Designing a minibinder against shikimate kinase

The target is shikimate kinase from Microbacteriaceae, possibly a single domain of it.

Target sequence: MAIPLAVFIGPPASGKSKVAKRVAAELNVPRLDTDKLVVAQYGPISDIFDQQGEAVFRGYERDAVKNALQEEAIVSLGGGAVLNTDTQNELRRVPVVLLTVSEEAVAERIADPKRPLLRDGISAWKQLVSERMPIYQALAWLTLDTSTGDLEAVAHRVTDWIRSGYPRESSL

Starting binder: MSKEKKKEFLRQIEPVLFDAFAEAKNPSQRDVLEYALDRIEDLIESDPDESIEEIYEEFLRIAERLGMDDLIEEIEEIYRSFQ

Structure prediction before any mutation:
């Protein structure tokens, strides 16, 4: 069984999807997104929540993660997937990239002059990030920040890190 | 519907989901909204085959599951502007 070349974790709006897609293209390997894998196997996630509930979705998500971690691919995880203890144990054995993003950068990316952003939504997002950061930091081999918005540069940095044999470094 | 209109629709939905995130009253609602935020980010980046109507119905169903009347109204208003 193969293992992934890298697994992306991080909060919503961190750019996981775009960075993972770019890295996979640069390495000429598949990109697997665990939410997309759930949809492909079990159907639309809104139907799963409506008909079967969140606990069933989390079971399907766990199954999708387990299968993705056996593939030679770039894998991106849905935000809550890291909360599963079996998933955390498996992630300790593979190269994990954490993408972080500042509250200010998120606000700028989603700004809409027609719909002024409410601070409460960004503050709630910040609280979710704070609660998960210990888990993220315990798993990550590499941490990169996407606040500048230059996701191409972040993707190139990850590609170089993989091609260099995963040197131990930190952007802290 | 053009790829550009589809992305514009998604970008208008995304801030509304962030606002709803602040109104989540329990961990289950928060988890559903987090999935919705991850889903919309991926849709923006993946050039989806789904029509605007299919995307609208997906997020409307999520909002209805959450029981968030303000979110439902915002999604419906945005969709009407793309009709």
């Amino acid at each position: 069984m193969a293992i992934p070349l890298a697994v992306f974790i991080g909060p919503p709006a961190s750019g996981k999807s775009k960075v993972a897609k770019r890295v996979a293209a640069e390495l000429n390997v598949p990109r697997l997104d665990t939410d997309k894998l759930v949809v492909a196997q079990y159907g639309p996630i809104s139907d799963i929540f409506d008909q079967q509930g969140e606990a069933v979705f989390r079971g399907y998500e766990r199954d999708a993660v387990k299968n993705a971690l056996q593939e030679e691919a770039i894998v991106s995880l849905g935000g809550g997937a890291v909360l599963n203890t079996d998933t955390q144990n498996e992630l300790r054995r593979v190269p994990v990239v954490l993408l972080t993003v500042s509250e200010e950068a998120v606000a700028e990316r989603i700004a809409d002059p027609k719909r002024p952003l409410l601070r409460d939504g960004i503050s709630a997002w910040k609280q979710l990030v704070s609660e998960r950061m210990p888990i993220y930091q315990a798993l990550a081999w590499l941490t990169l920040d996407t606040s500048t918005g230059d996701l191409e540069a972040v993707a190139h940095r990850v590609t170089d890190w993989i091609r260099s044999g995963y040197p131990r470094e930190s952007s802290l | 519907m053009s790829k550009e209109k589809k992305k514009e629709f998604l970008r208008q939905i995304e801030p509304v989901l962030f606002d709803a995130f602040a109104e989540a009253k329990n961990p289950s609602q928060r988890d559903v909204l987090e999935y919705a935020l991850d889903r919309i980010e991926d849709l923006i980046e993946s050039d989806p085959d789904e029509s605007i109507e299919e995307i609208y119905e997906e997020f409307l169903r999520i909002a209805e599951r959450l029981g968030m009347d303000d979110l439902i109204e915002e999604i419906e208003e945005i969709y009407r502007s793309f009709q």

All structures and binding changes described here are computed, not measured.

Q: Compared with the template (the best design so far, initially the starting binder), is the F18Q, V32Y mutant predicted to bind better?

A: No, predicted binding declines sharply. Phe18, on the binder's first helix, lies against target Val106, Ile110, Ile122 and Trp125, while Val32, on the second, meets target Phe49. The mutant cannot be placed reliably. Polar glutamine may suit that greasy patch poorly, or tyrosine may be too bulky at 32.

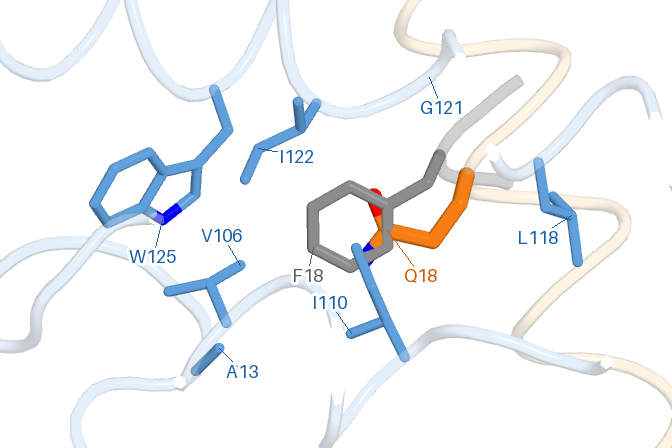
F18Q near target Val106, Ile110 and Trp125, with the old side chain gray, the new one orange and target residues blue. In every panel, a dashed line is a polar contact in that particular model; the text goes by what most predictions agree on, which may be fewer bonds.

Q: Is a colleague correct to expect weaker binding from E41I with R65E?

A: Yes, it is predicted to weaken. Binder Glu41 hydrogen-bonds to the backbone of target Ala13 and Gly15, which isoleucine only grazes. On the third helix, Glu65 puts negative charge beside target Asp50, previously touched by arginine. Either could hurt.

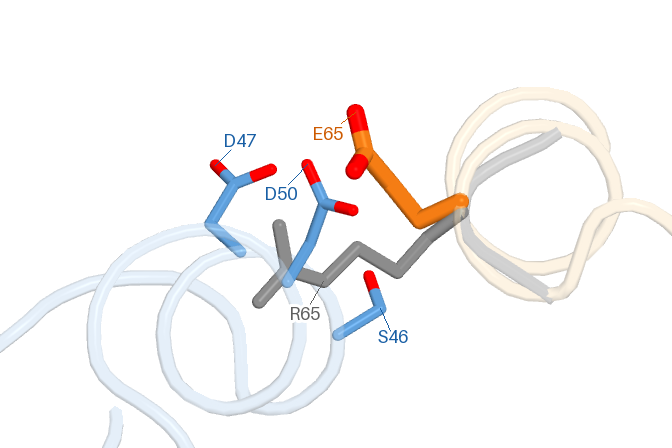
R65E near target Ser46, Asp47 and Asp50, with the old binder laid onto the new pose.

Q: Does L37V with E41K tend to improve or spoil predicted binding?

A: It spoils it badly. Valine keeps leucine's contact with target Pro12. Lys41, however, gives up the backbone hydrogen bonds and brings positive charge near target Arg109, making it the likelier culprit.

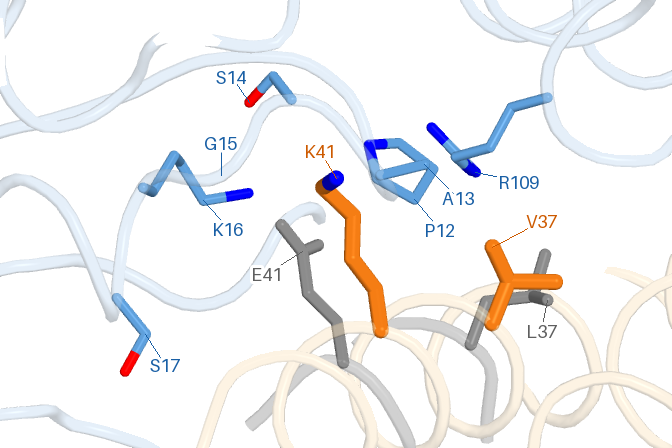
E41K and L37V near target Pro12, Ala13, Gly15 and Arg109.

Q: Suppose E41P and D42Y are introduced. What happens to binding?

A: It is expected to weaken. Pro41 makes no lasting target contact and may strain the second helix. Binder Asp42 hydrogen-bonds to target Ser17 and forms salt bridges with Arg31 and Lys36. Tyrosine rests against Ser17 and Lys21 and hydrogen-bonds to Lys36, but lacks the charge for salt bridges.

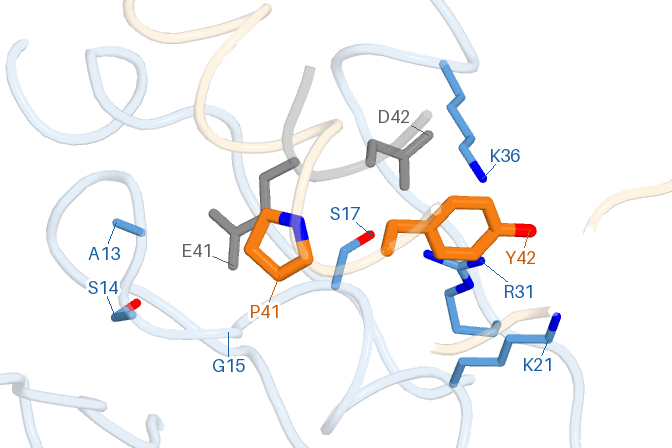
D42Y and E41P near target Gly15, Ser17, Lys21 and Lys36.

Q: What happens if we go with D31E and L37K?

A: Predicted binding gets weaker. Glu31 keeps aspartate's salt bridge to target Arg58 and escapes the like charge of Glu54, while Lys37 still touches target Pro12. These contacts do not explain the decline, though a charge against nonpolar proline may be costly.

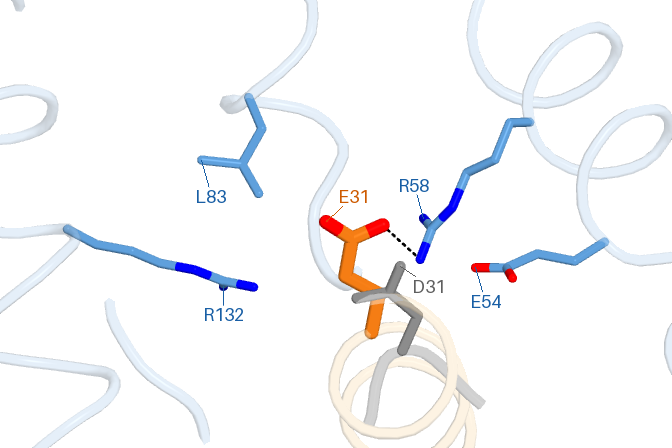
D31E near target Glu54, Arg58 and Arg132.

Q: Does the S28N, R65K mutant improve on the template?

A: Yes, modelled binding improves. Asn28 loses serine's hydrogen bond to target Glu54 and only brushes that residue and Phe49. Where Arg65 simply touches target Asp50, lysine forms salt bridges with Asp47 and Asp50 and reaches Ser46. Better pairing with this acidic patch plausibly drives the gain. Both replacements enter the template.

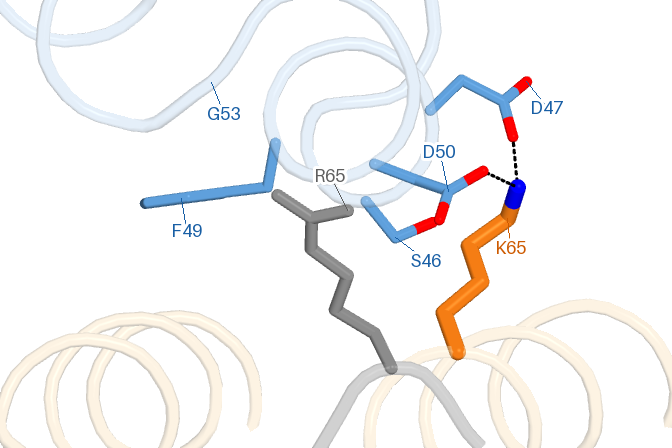
R65K near target Ser46, Asp47 and Asp50.

Q: Is it true that F21W with E45R binds more poorly than the template?

A: Yes, far more poorly, by prediction. Tryptophan meets the same target residues as binder Phe21: Ala124, Trp125 and Leu128. Arg45 still touches target Lys18, but forfeits glutamate's salt bridge to it and approaches positive Arg109. Charge reversal may be responsible, though the larger ring could also shift the binder.

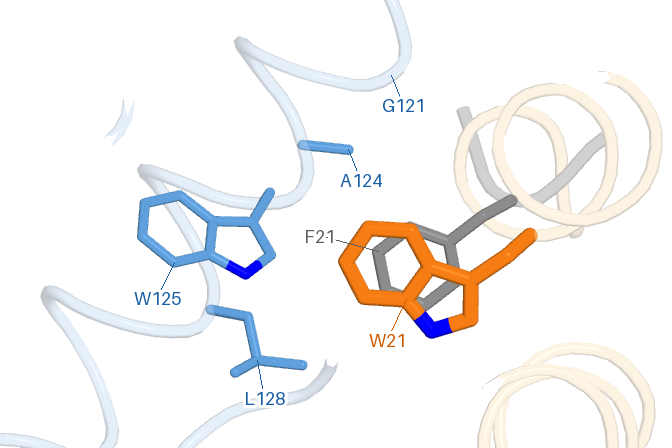
F21W near target Ala124, Trp125 and Leu128.

Q: Does E41N with D42S help or harm binding?

A: It does great harm to predicted binding. Asn41 loses the hydrogen bonds to the target's backbone and the template's salt bridge to Arg109. Ser42 trades target Ser17, Arg31 and Lys36 for a hydrogen bond to Asp33. Small neutral groups apparently cannot stand in for this acidic pair.

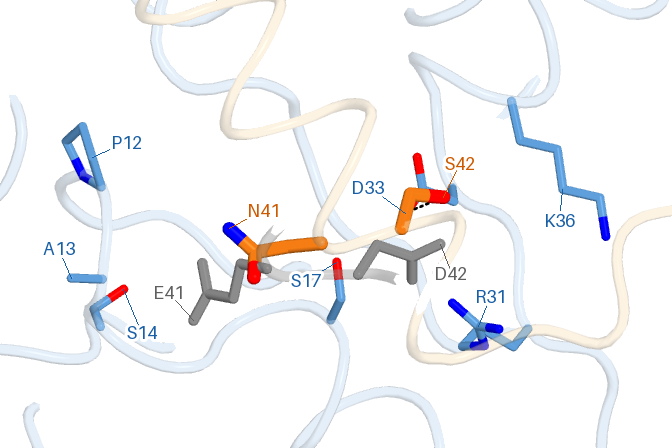
E41N and D42S near target Ala13, Ser17, Asp33 and Lys36.

Q: Suppose the binder carries D42N and I78M. How does it fare?

A: Binding is expected to weaken. Asparagine resembles aspartate in shape, yet turns to target Asp33 and abandons Ser17 and the salt bridges, suggesting that charge matters here. On the fourth helix, Met78 also loses isoleucine's contact with target Arg115.

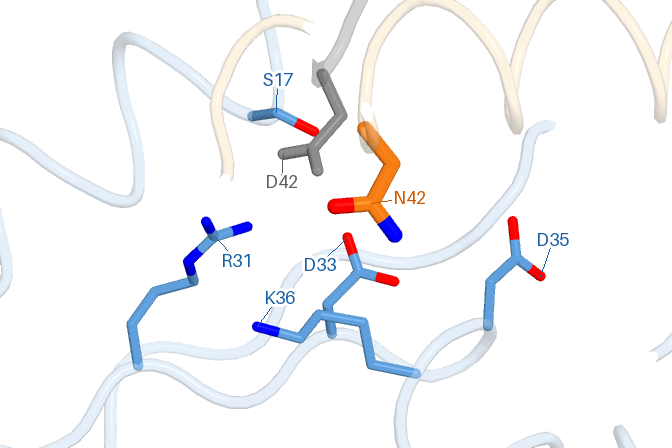
D42N near target Ser17, Arg31, Asp33 and Lys36.

Q: What happens with D19T and A22G?

A: Predicted binding improves. On the first helix, Thr19 touches target Leu117, whereas aspartate touches Leu118. Gly22 gives up alanine's firm contact with target Asp120, and binder Pro15 gains one with target Asp112. Removing a charge beside leucines, or trimming position 22, may let the helix settle better, although salt bridges from binder Glu41 and Glu45 are lost. Both replacements are carried forward.

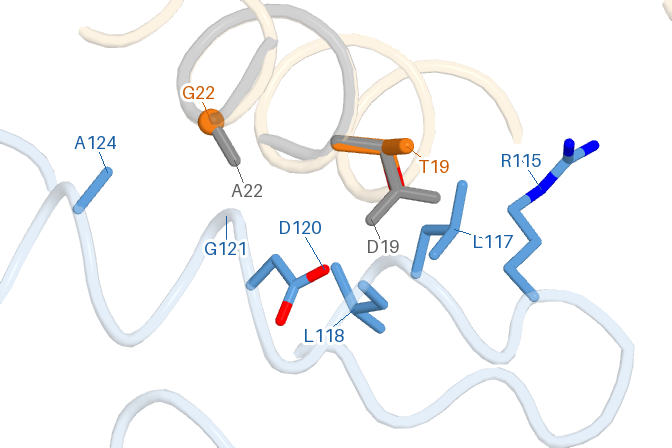
D19T and A22G near target Leu117, Leu118 and Asp120.

Q: Compared with the template, does N28I with D31A improve binding?

A: No, predicted binding is on a par. Both positions touch target Phe49 before and after. Ala31 loses the salt bridge to target Arg58 but also the repulsion from Glu54, and these may cancel. The template stays unchanged.

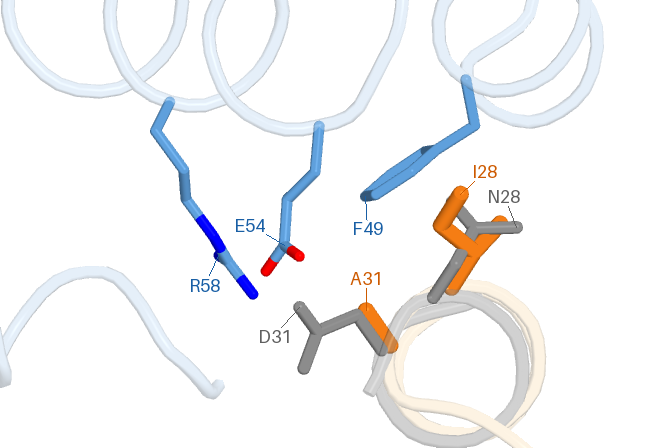
D31A and N28I near target Phe49, Glu54 and Arg58.

Q: Should we expect the E34A, D42E mutant to bind more weakly?

A: Yes, that is the prediction. Binder Glu34 sits against target Pro12 and Gly79 and pairs with Arg132, while alanine scarcely reaches the surface. Glu42 retains target Ser17 and Lys36 and swaps a salt bridge with Lys21 for one with Arg31, but nears negative Asp33. The lost anchor at 34 seems the larger cost.

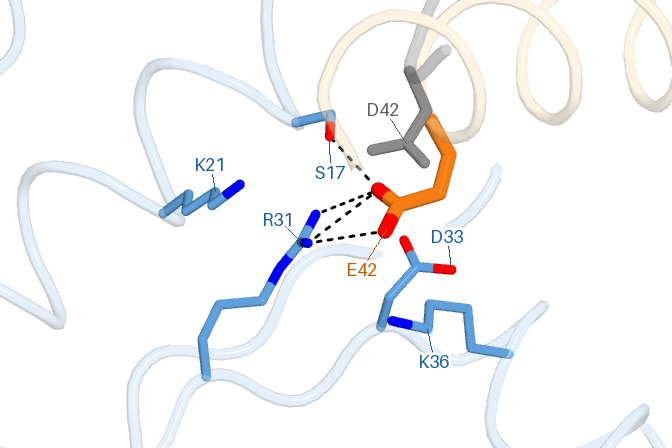
D42E near target Ser17, Lys21, Arg31, Asp33 and Lys36.

Q: Does F18L with E74K tend to improve or spoil binding?

A: It spoils predicted binding severely. Leu18 keeps target Ile110 but leaves Val106, Ile122 and Trp125 for Leu118 and Gly121, so greasiness alone may not replace a ring. On the fourth helix, Lys74 loses glutamate's salt bridge to target Arg115, which could matter too.

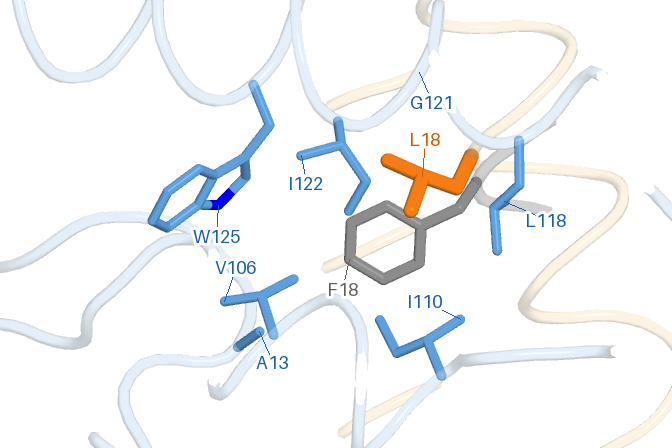
F18L near target Val106, Ile110, Leu118 and Trp125.

Q: Suppose F21Y and D31Q are introduced. What follows?

A: Modelled binding weakens. Tyr21 keeps target Ala124 and Trp125 but loses Leu128. Gln31 touches target Glu54 instead of Phe49 and Arg58. Since the Ala31 mutant tolerates losing that salt bridge, the lost nonpolar contacts are the likelier cause.

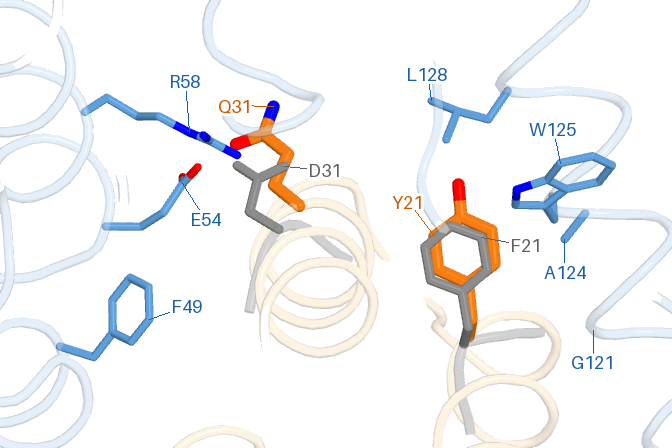
F21Y and D31Q near target Phe49, Glu54, Arg58, Trp125 and Leu128.

Q: What happens if we go with F18Y and I72A?

A: Predicted binding improves. Tyrosine keeps a ring against target Val106, Ile110 and Trp125, though it loses Ile122, and binder Asp38 regains a salt bridge to target Lys16. Position 72, on the fourth helix, makes no lasting target contact with either side chain. The contacts do not clearly explain the gain, and either replacement could contribute. Both are kept.

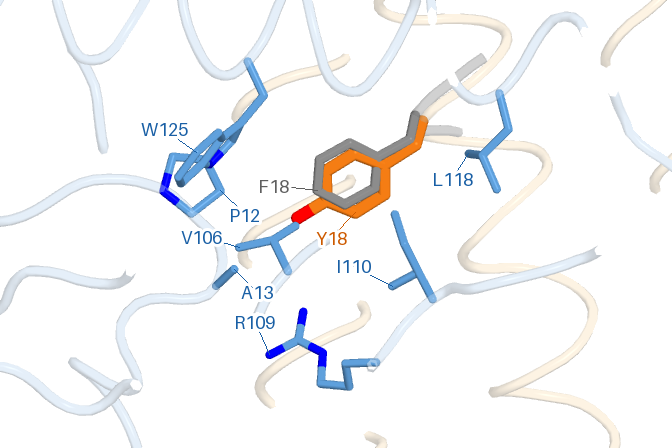
F18Y near target Val106, Ile110 and Trp125.

The best design overall carries F18Y, D19T, A22G, S28N, R65K and I72A. It is predicted to bind far better than the starting binder, with a confidently modelled interface.

Final binder: MSKEKKKEFLRQIEPVLYTAFGEAKNPNQRDVLEYALDRIEDLIESDPDESIEEIYEEFLRIAEKLGMDDLAEEIEEIYRSFQ

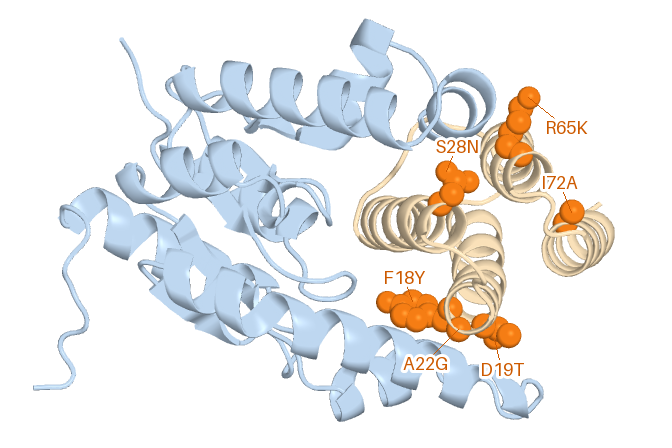
The final complex, with the target pale blue, the binder pale orange and side chains that differ from the start as orange spheres.

Because replacements come in pairs, lessons about single positions remain inferences. On the binder's first helix, the predictions favor an aromatic ring at 18 against target Val106, Ile110 and Trp125, and phenylalanine at 21 reaching target Leu128, with threonine at 19 and glycine at 22.

On the second helix, they favor acids: Glu34 for target Arg132, Glu41 for the Ala13 and Gly15 backbone, Asp42 for Ser17 and Lys36, and Glu45 for Lys18. Binder Leu37 suits target Pro12, while positions 28 and 31 appear more forgiving. Farther along, they favor binder Lys65 beside target Asp50 and Glu74 beside target Arg115.

The changes to avoid, by these predictions, are losing the ring at 18, enlarging it at 21, neutralizing 34, 41 or 42, and reversing the charge at 41, 45, 65 or 74.